# Fitting a nanobody to ribosome-binding factor A

A tyrosine stood out from a strand of *Rhodovulum* ribosome-binding factor A, with a phenylalanine on one side and an arginine on the other. Together with a neighboring, largely nonpolar helical patch, it formed the site for a 118-residue nanobody.

Target sequence: MENIAKAIEEVVRDRFADVRIVRVDVEEGQDHDGDQVFFVRVVFDSEIKDLDAAKLSGITRHLRSRLFDLGDERFPYTRFISQADFEGEAA

Starting nanobody: EVQLQESGGGLVQAGGSLRLSCAASGSNLSKELMGWYRQAPGKQREVVAVISSRGSTSYVDSVKGRFTISRDNAKNTVYLQMNSLKPEDTAVYYCNVIGEEGGPEIEWGKGTLVTVSS

Co-folded model of the target and the binder:
């Protein structure tokens, strides 16, 4: 799990190298249909305009490619949330 | 199950305008980062505009100044105002949650076709 979580974080940070990523949280779970998946939450310390909209296209494909290299076929559901919104949820 | 229904597409001449709507049902998406995507024939689906839960937006360079994404969280609906349309904007347009596109929990809608004639 830590090796997989680290690999997911590396893909995210590499693709968004021009944005300050505060944290990348990875949790195992099941989706609505009961399939085994990852829930990936990317917390960034910037406004959404700083996320390159074109780079958001394909993030799932890059993550799945890296997971395949590790022998994992679980789908990585990925959410992007600003640090301000993340801190508002902690209340 | 979350369902997405896109509408508002059509045939317009270059320089024209269209307003797209994306109604979501089955779950409240007001806290999600939402996006509009487009897929031209023979190309991969690509994001064109993104809007946060608080209304902050981001656009790809090819549509900046011409397209405006907005949302009405009370109606669970996202909009795309498209002005100064160009033939290269011709595509099927889709909405989805950023980061879940193509995933098993939120299936893509049927999309809405925008055709811009020269």
């Amino acid at each position: 799990m830590e090796n997989i979580a680290k690999a997911i974080e590396e893909v995210v940070r590499d693709r968004f190298a021009d944005v300050r990523i505060v944290r990348v949280d990875v949790e195992e779970g099941q989706d609505h249909d009961g399939d085994q998946v990852f829930f990936v939450r990317v917390v960034f310390d910037s406004e959404i305009k700083d996320l390159d909209a074109a780079k958001l296209s394909g993030i799932t494909r890059h993550l799945r490619s890296r997971l395949f290299d590790l022998g994992d076929e679980r789908f990585p559901y990925t959410r992007f949330i600003s640090q301000a919104d993340f801190e508002g949820e902690a209340a | 199950e979350v369902q997405l229904q896109e509408s508002g597409g059509g045939l317009v001449q270059a320089g024209g305008s269209l307003r797209l709507s994306c109604a979501a049902s089955g779950s409240n998406l007001s806290k999600e980062l939402m996006g509009w995507y487009r897929q031209a024939p023979g190309k991969q689906r690509e994001v064109v505009a993104v809007i946060s839960s608080r209304g902050s937006t981001s656009y790809v360079d090819s549509v900046k100044g011409r397209f405006t994404i907005s949302r009405d969280n009370a109606k669970n609906t996202v909009y795309l105002q498209m002005n100064s349309l160009k033939p290269e904007d011709t595509a099927v347009y889709y909405c989805n949650v950023i980061g879940e596109e193509g995933g098993p929990e939120i299936e893509w809608g049927k999309g809405t076709l925008v055709t811009v004639s020269s």

Every structure and effect described here was computed, not measured. Numbering is sequential along each chain and follows no antibody scheme.

The nanobody began with all three binding loops engaged. In CDR3, Gly99 made a backbone hydrogen bond to target Thr78, while Glu100, Pro104 and Glu105 surrounded target Tyr77. Glu100 and CDR1's Glu32 both formed salt bridges with target Arg79. CDR2 lay against target Ile48, and its Arg54 paired with target Asp85.

## Around the target's Tyr77

The first candidate put tyrosine in place of Glu32 and leucine in place of Pro104, and the predicted verdict was destabilizing for binding. The old residues had paired with target Arg79 and rested on target Phe75 and Tyr77. No reliable binding geometry emerged to show what replaced those contacts.

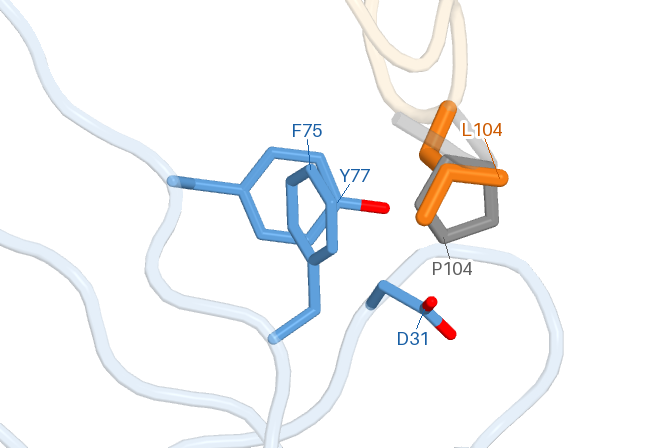
Leucine in place of Pro104 near target Asp31, Phe75 and Tyr77, with the old side chain gray, the new one orange and target residues blue. Throughout, dashed lines are the polar contacts of just the one model drawn; the text counts only contacts that most of the models share.

Valine in place of Ser58 with tyrosine in place of Glu105 gave about the same predicted affinity, and the starting design was kept. Valine traded a hydrogen bond to the target backbone for packing against target Ile48 and Ala53, and binder Ser56 gained a bond to target Glu47. Tyrosine only grazed target His32, so gains and losses may have cancelled.

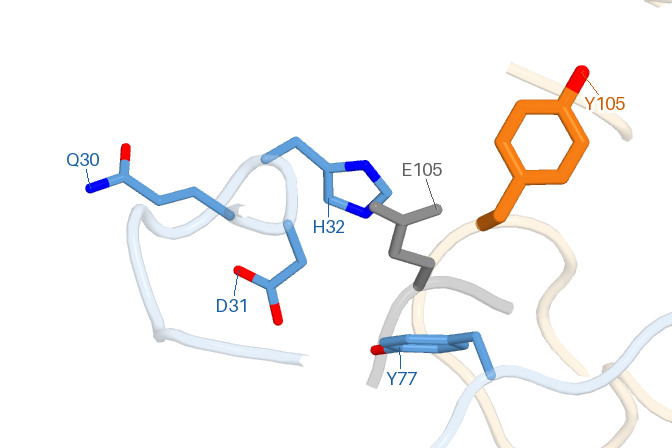
Tyrosine in place of Glu105, beside target Asp31, His32 and Tyr77.

With tyrosine in place of Gly99 and serine in place of Glu105, the nanobody became a far weaker predicted binder and could not be placed reliably. Glycine had bonded to target Thr78 backbone to backbone, an approach that may leave no room for a ring.

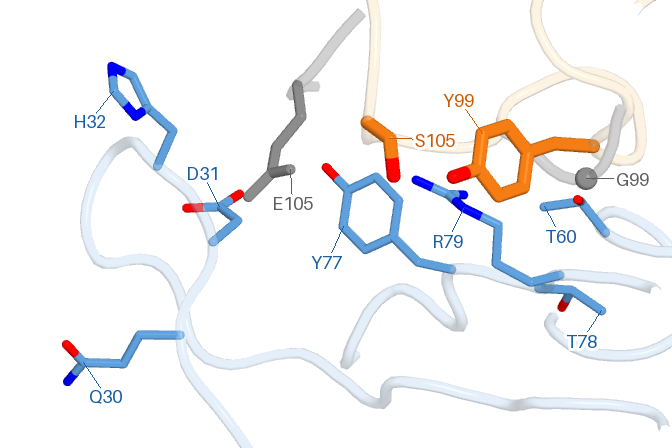
Tyrosine in place of Gly99 and serine in place of Glu105, overlaid on the earlier pose near target His32, Tyr77 and Thr78.

The complex bearing phenylalanine in place of Glu100 and leucine in place of Pro104 was predicted to be far tighter, making this the running best. Phe100 gave up a salt bridge but lay against target Tyr77 and Arg79, whose flat groups suit an aromatic partner. Leu104 exchanged proline's packing for a backbone hydrogen bond to target Tyr77, plausibly using the amide hydrogen that proline lacks. Either mutation could have driven the gain.

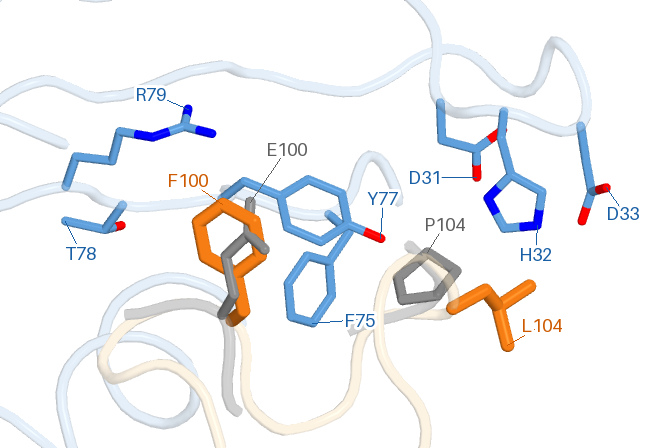
Phenylalanine in place of Glu100 and leucine in place of Pro104, with target Phe75, Tyr77 and Arg79.

## Across the target's Ile48 and Arg79

Phenylalanine in place of Leu33 with leucine in place of Ser58 was computed to be strongly destabilizing for binding. Leu33 had touched target Ile48, Leu56 and Phe80, and Ser58 had bonded to the backbone of target Leu51. Without a dependable new structure, the cause stayed unclear.

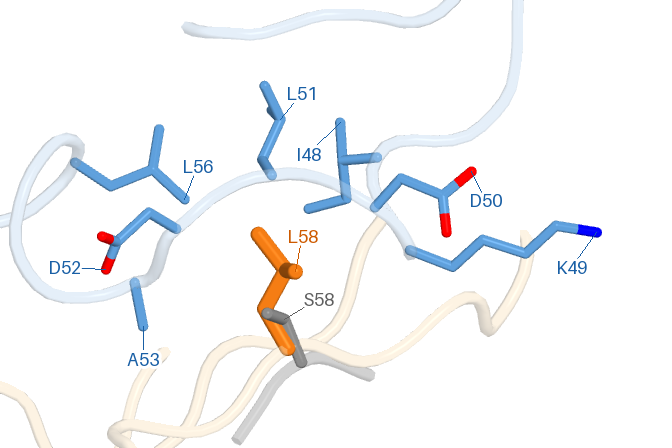
Leucine in place of Ser58, near target Ile48, Leu51 and Ala53.

Aspartate in place of Glu32 and leucine in place of Ser52 brought a large loss in predicted affinity, and the docking became uncertain. The shorter acid may have reached target Arg79 less comfortably, or leucine may have crowded target Ile48, where serine had fitted.

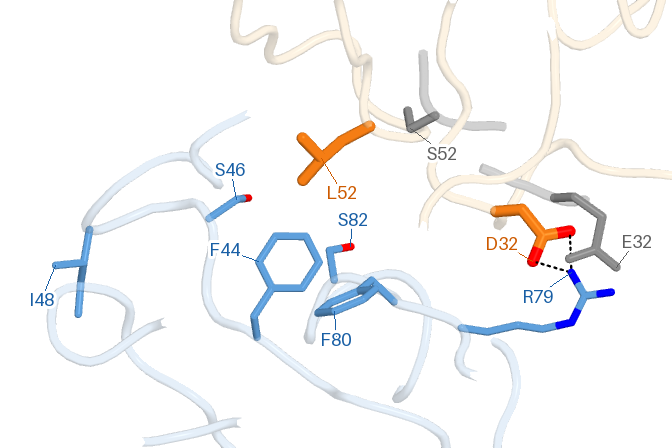
Aspartate in place of Glu32 and leucine in place of Ser52, with target Ile48, Arg79 and Phe80.

Once it carried phenylalanine in place of both Glu32 and Glu105, the nanobody was expected to bind far more weakly. It found no convincing orientation. Neither ring could reproduce the acids' side-chain bonds to target Arg79 and His32, a possible reason.

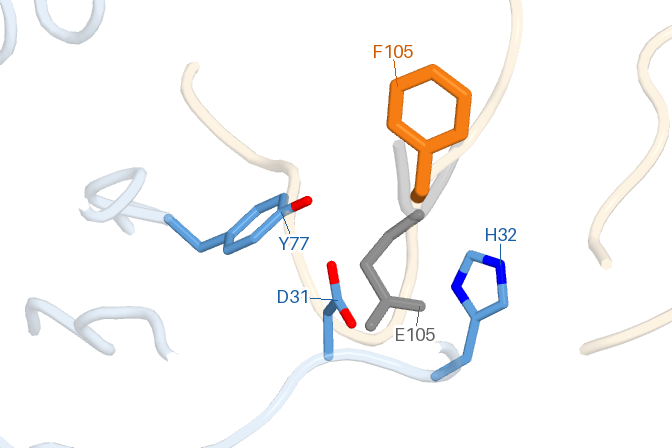
Phenylalanine in place of Glu105, overlaid on the earlier pose beside target Asp31, His32 and Tyr77.

## CDR3 beside the target's Asp31 and His32

With tyrosine in place of both Thr57 and Gly103, the modelled complex was far looser than with the running best. Position 57 stayed peripheral, while Tyr103, unlike glycine, packed against target Asp31, Phe75 and Tyr77 and hydrogen-bonded to the aspartate. However, binder Glu101, Leu104 and Glu105 lost backbone hydrogen bonds to the target, which probably outweighed the new contacts.

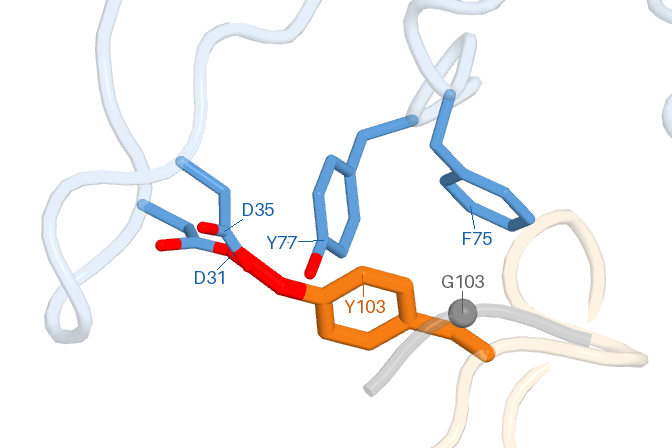
Tyrosine in place of Gly103, among target Asp31, Phe75 and Tyr77.

For valine in place of Gly102 and arginine in place of Glu105, the prediction was sharply destabilized binding, with no trustworthy pose. Gly102 had only skimmed the target. Arginine removed an acid close to target Asp31, but any benefit may have been offset by disrupted hydrogen bonds or a stiffer loop.

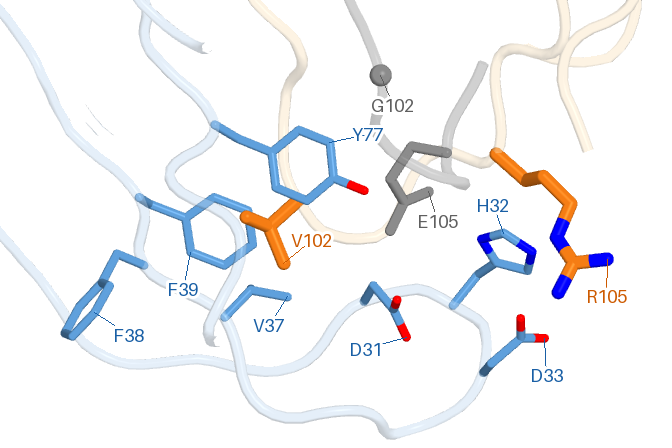
Valine in place of Gly102 and arginine in place of Glu105, overlaid on the earlier pose near target Asp31, His32 and Phe39.

Aspartate in place of both Glu32 and Glu105 caused a steep drop in computed affinity. The salt bridge to target Arg79 and the hydrogen bonds at position 105 survived. Some packing on target His32 and Ala54 disappeared, which hardly explained so large an effect.

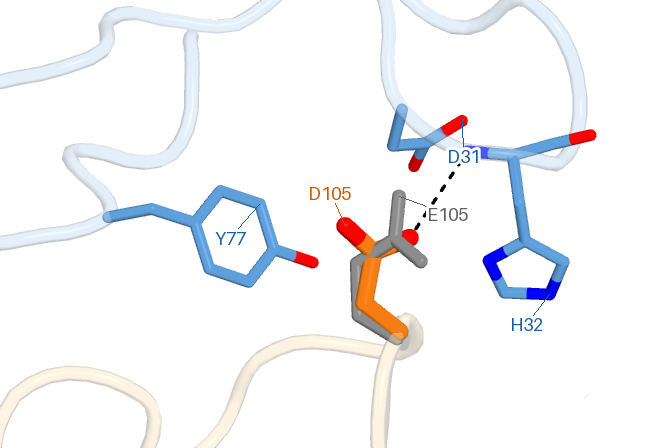
Aspartate in place of Glu105, beside target Asp31, His32 and Tyr77.

Lysine in place of Ser58 and aspartate in place of Glu105 made a far weaker predicted binder, with no settled placement. A long, charged chain may have been a poor substitute for serine's bond to target Leu51, though the shortened acid was also suspect.

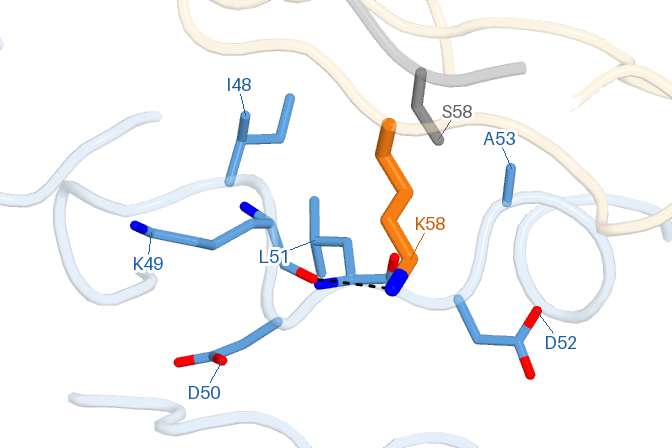
Lysine in place of Ser58, near target Ile48, Lys49 and Leu51.

## The helical patch and the adjoining strand

The complex with arginine in place of Ser56 and glutamate in place of Ser58 was predicted to be much looser, and its geometry was uncertain. The serines had bonded to the target backbone at Lys49 and Leu51, short-range contacts that longer side chains might struggle to keep.

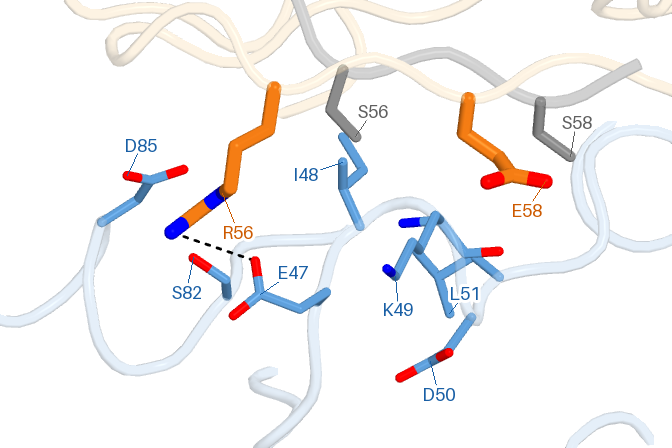
Arginine in place of Ser56 and glutamate in place of Ser58, with target Ile48, Lys49 and Leu51.

Serine in place of Thr57 with leucine in place of Gly99 was modelled as strongly destabilizing for binding, leaving no clear arrangement. Thr57 had scarcely met the target, so crowding at glycine's bond to target Thr78 again seemed plausible.

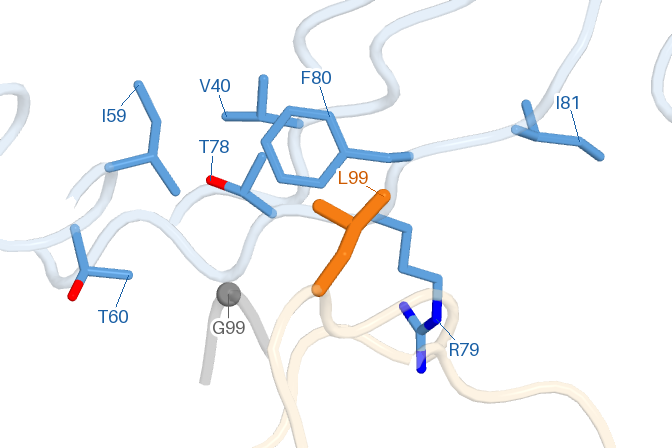
Leucine in place of Gly99, overlaid on the earlier pose near target Thr60, Thr78 and Phe80.

Tyrosine in place of Glu32 and leucine in place of Ser58 yielded a gain in predicted affinity and became the running best. Tyr32 replaced the salt bridge with packing on target Arg79, which also gained a hydrogen bond to the backbone of binder Lys31. Leu58 swapped serine's hydrogen bond for contact with target Ile48, Lys49, Leu51 and Ala53, a mostly nonpolar surface suited to leucine. Each mutation had appeared in a losing pair, so context evidently mattered.

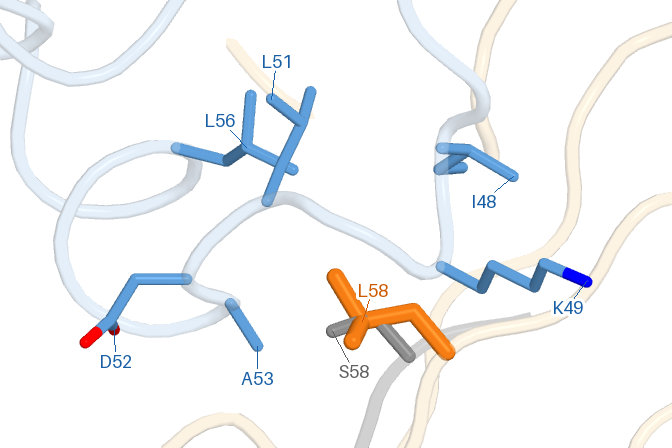
Leucine in place of Ser58, among target Ile48, Lys49, Leu51 and Ala53.

Once phenylalanine stood in place of Leu33 and glutamate in place of Ser56, the nanobody became a tighter predicted binder and the new running best. Position 33 shifted from target Ile48 and Phe80 to target Phe44 and Phe80, suggesting a favorable aromatic cluster. Glu56 touched target Ile48 as serine had. Phe33 and Leu58 had fared badly together before Tyr32 and Glu56 were present, and the contacts did not explain the reversal.

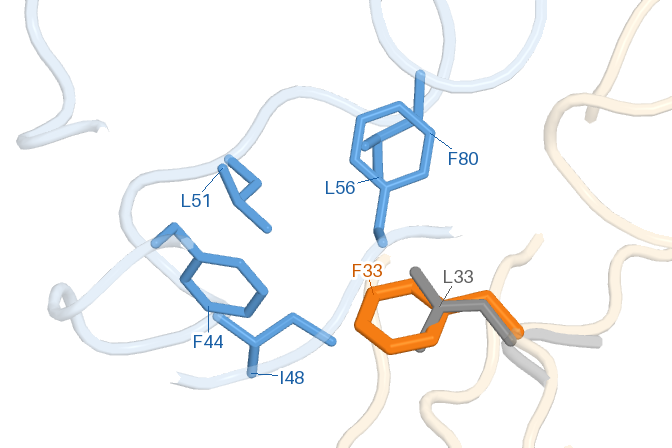
Phenylalanine in place of Leu33, with target Phe44, Ile48 and Phe80.

With serine in place of Leu58 and tyrosine in place of Leu104, the complex was expected to be far looser. Serine merely brushed target Ala53, and Tyr104 made no lasting contact. Losing both the helical packing and the backbone bond to target Tyr77 could account for the drop.

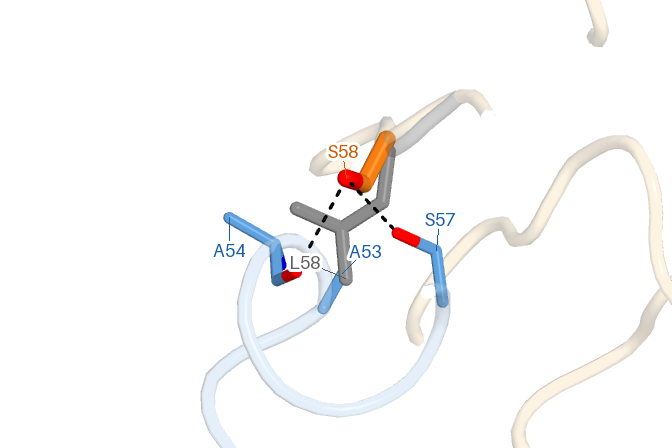
Serine in place of Leu58 near target Ala53, Ala54 and Ser57, with the old binder overlaid on the new pose.

## Beside the target's Phe44 and Phe80

Tyrosine in place of Phe33 with isoleucine in place of Gly102 was predicted to destabilize binding severely. The nanobody shifted: Tyr33 left target Phe44 and Phe80 and hydrogen-bonded to target Ser82 and Asp85, while the formerly peripheral position 102 met target Phe39. The added hydroxyl may have favored more polar surroundings, though isoleucine could also have caused the move.

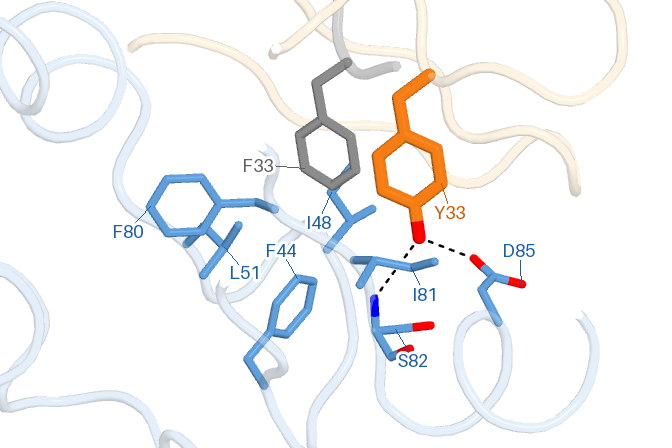
Tyrosine in place of Phe33, with target Phe44, Phe80, Ser82 and Asp85.

Tyrosine in place of both Ser52 and Leu58 produced a large loss in modelled affinity and no credible docking. Ser52 had grazed target Ile48 and Leu58 had nestled against it, so two rings may have overfilled the space.

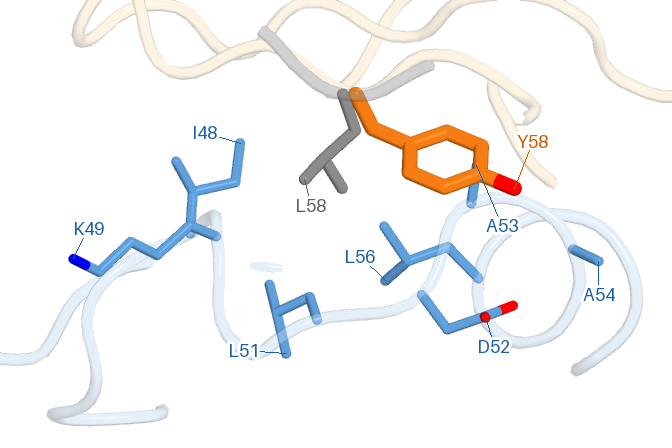
Tyrosine in place of Leu58, overlaid on the earlier pose near target Ile48, Leu51 and Ala53.

Given valine in place of Phe33 and tyrosine in place of Ser52, the nanobody became a far weaker predicted binder, its position unresolved. Valine may have fallen short of target Phe44 and Phe80, or tyrosine may have crowded target Ile48.

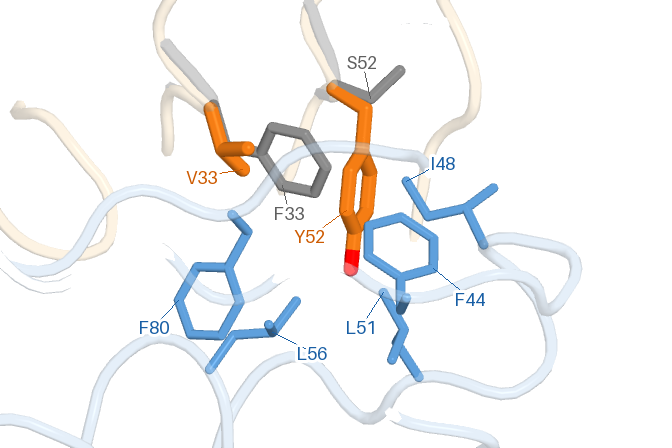
Valine in place of Phe33 and tyrosine in place of Ser52, overlaid on the earlier pose near target Phe44, Ile48 and Phe80.

## The whole interface

The best design overall carried Tyr32, Phe33, Glu56, Leu58, Phe100 and Leu104. It was predicted to bind far better than the starting nanobody, with a confidently modelled interface.

Final nanobody: EVQLQESGGGLVQAGGSLRLSCAASGSNLSKYFMGWYRQAPGKQREVVAVISSRGETLYVDSVKGRFTISRDNAKNTVYLQMNSLKPEDTAVYYCNVIGFEGGLEIEWGKGTLVTVSS

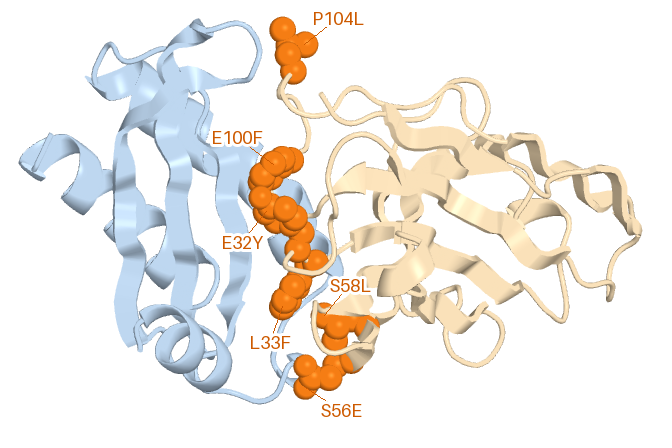
The final complex, with the target pale blue, the binder pale orange and side chains that differ from the start as orange spheres.

Because mutations came in pairs, preferences at single positions remain inferences. The predictions favored aromatic binder residues along the target's strands: Phe100 on target Tyr77, Tyr32 on target Arg79, and Phe33 against target Phe44 and Phe80. With Tyr32 present, they favored a medium-sized nonpolar side chain, leucine, at binder position 58 on the helical patch. They also favored keeping CDR3's backbone hydrogen bonds through Gly99, Glu101, Leu104 and Glu105. Binder Arg54 held its salt bridge to target Asp85 but was never varied.

The predictions argued against bulk at binder Ser52 or the CDR3 glycines, and against charge at position 58. No candidate that replaced Glu105 improved, despite its closeness to target Asp31. Above all, they favored added packing that left the backbone bonds to the target's strand intact.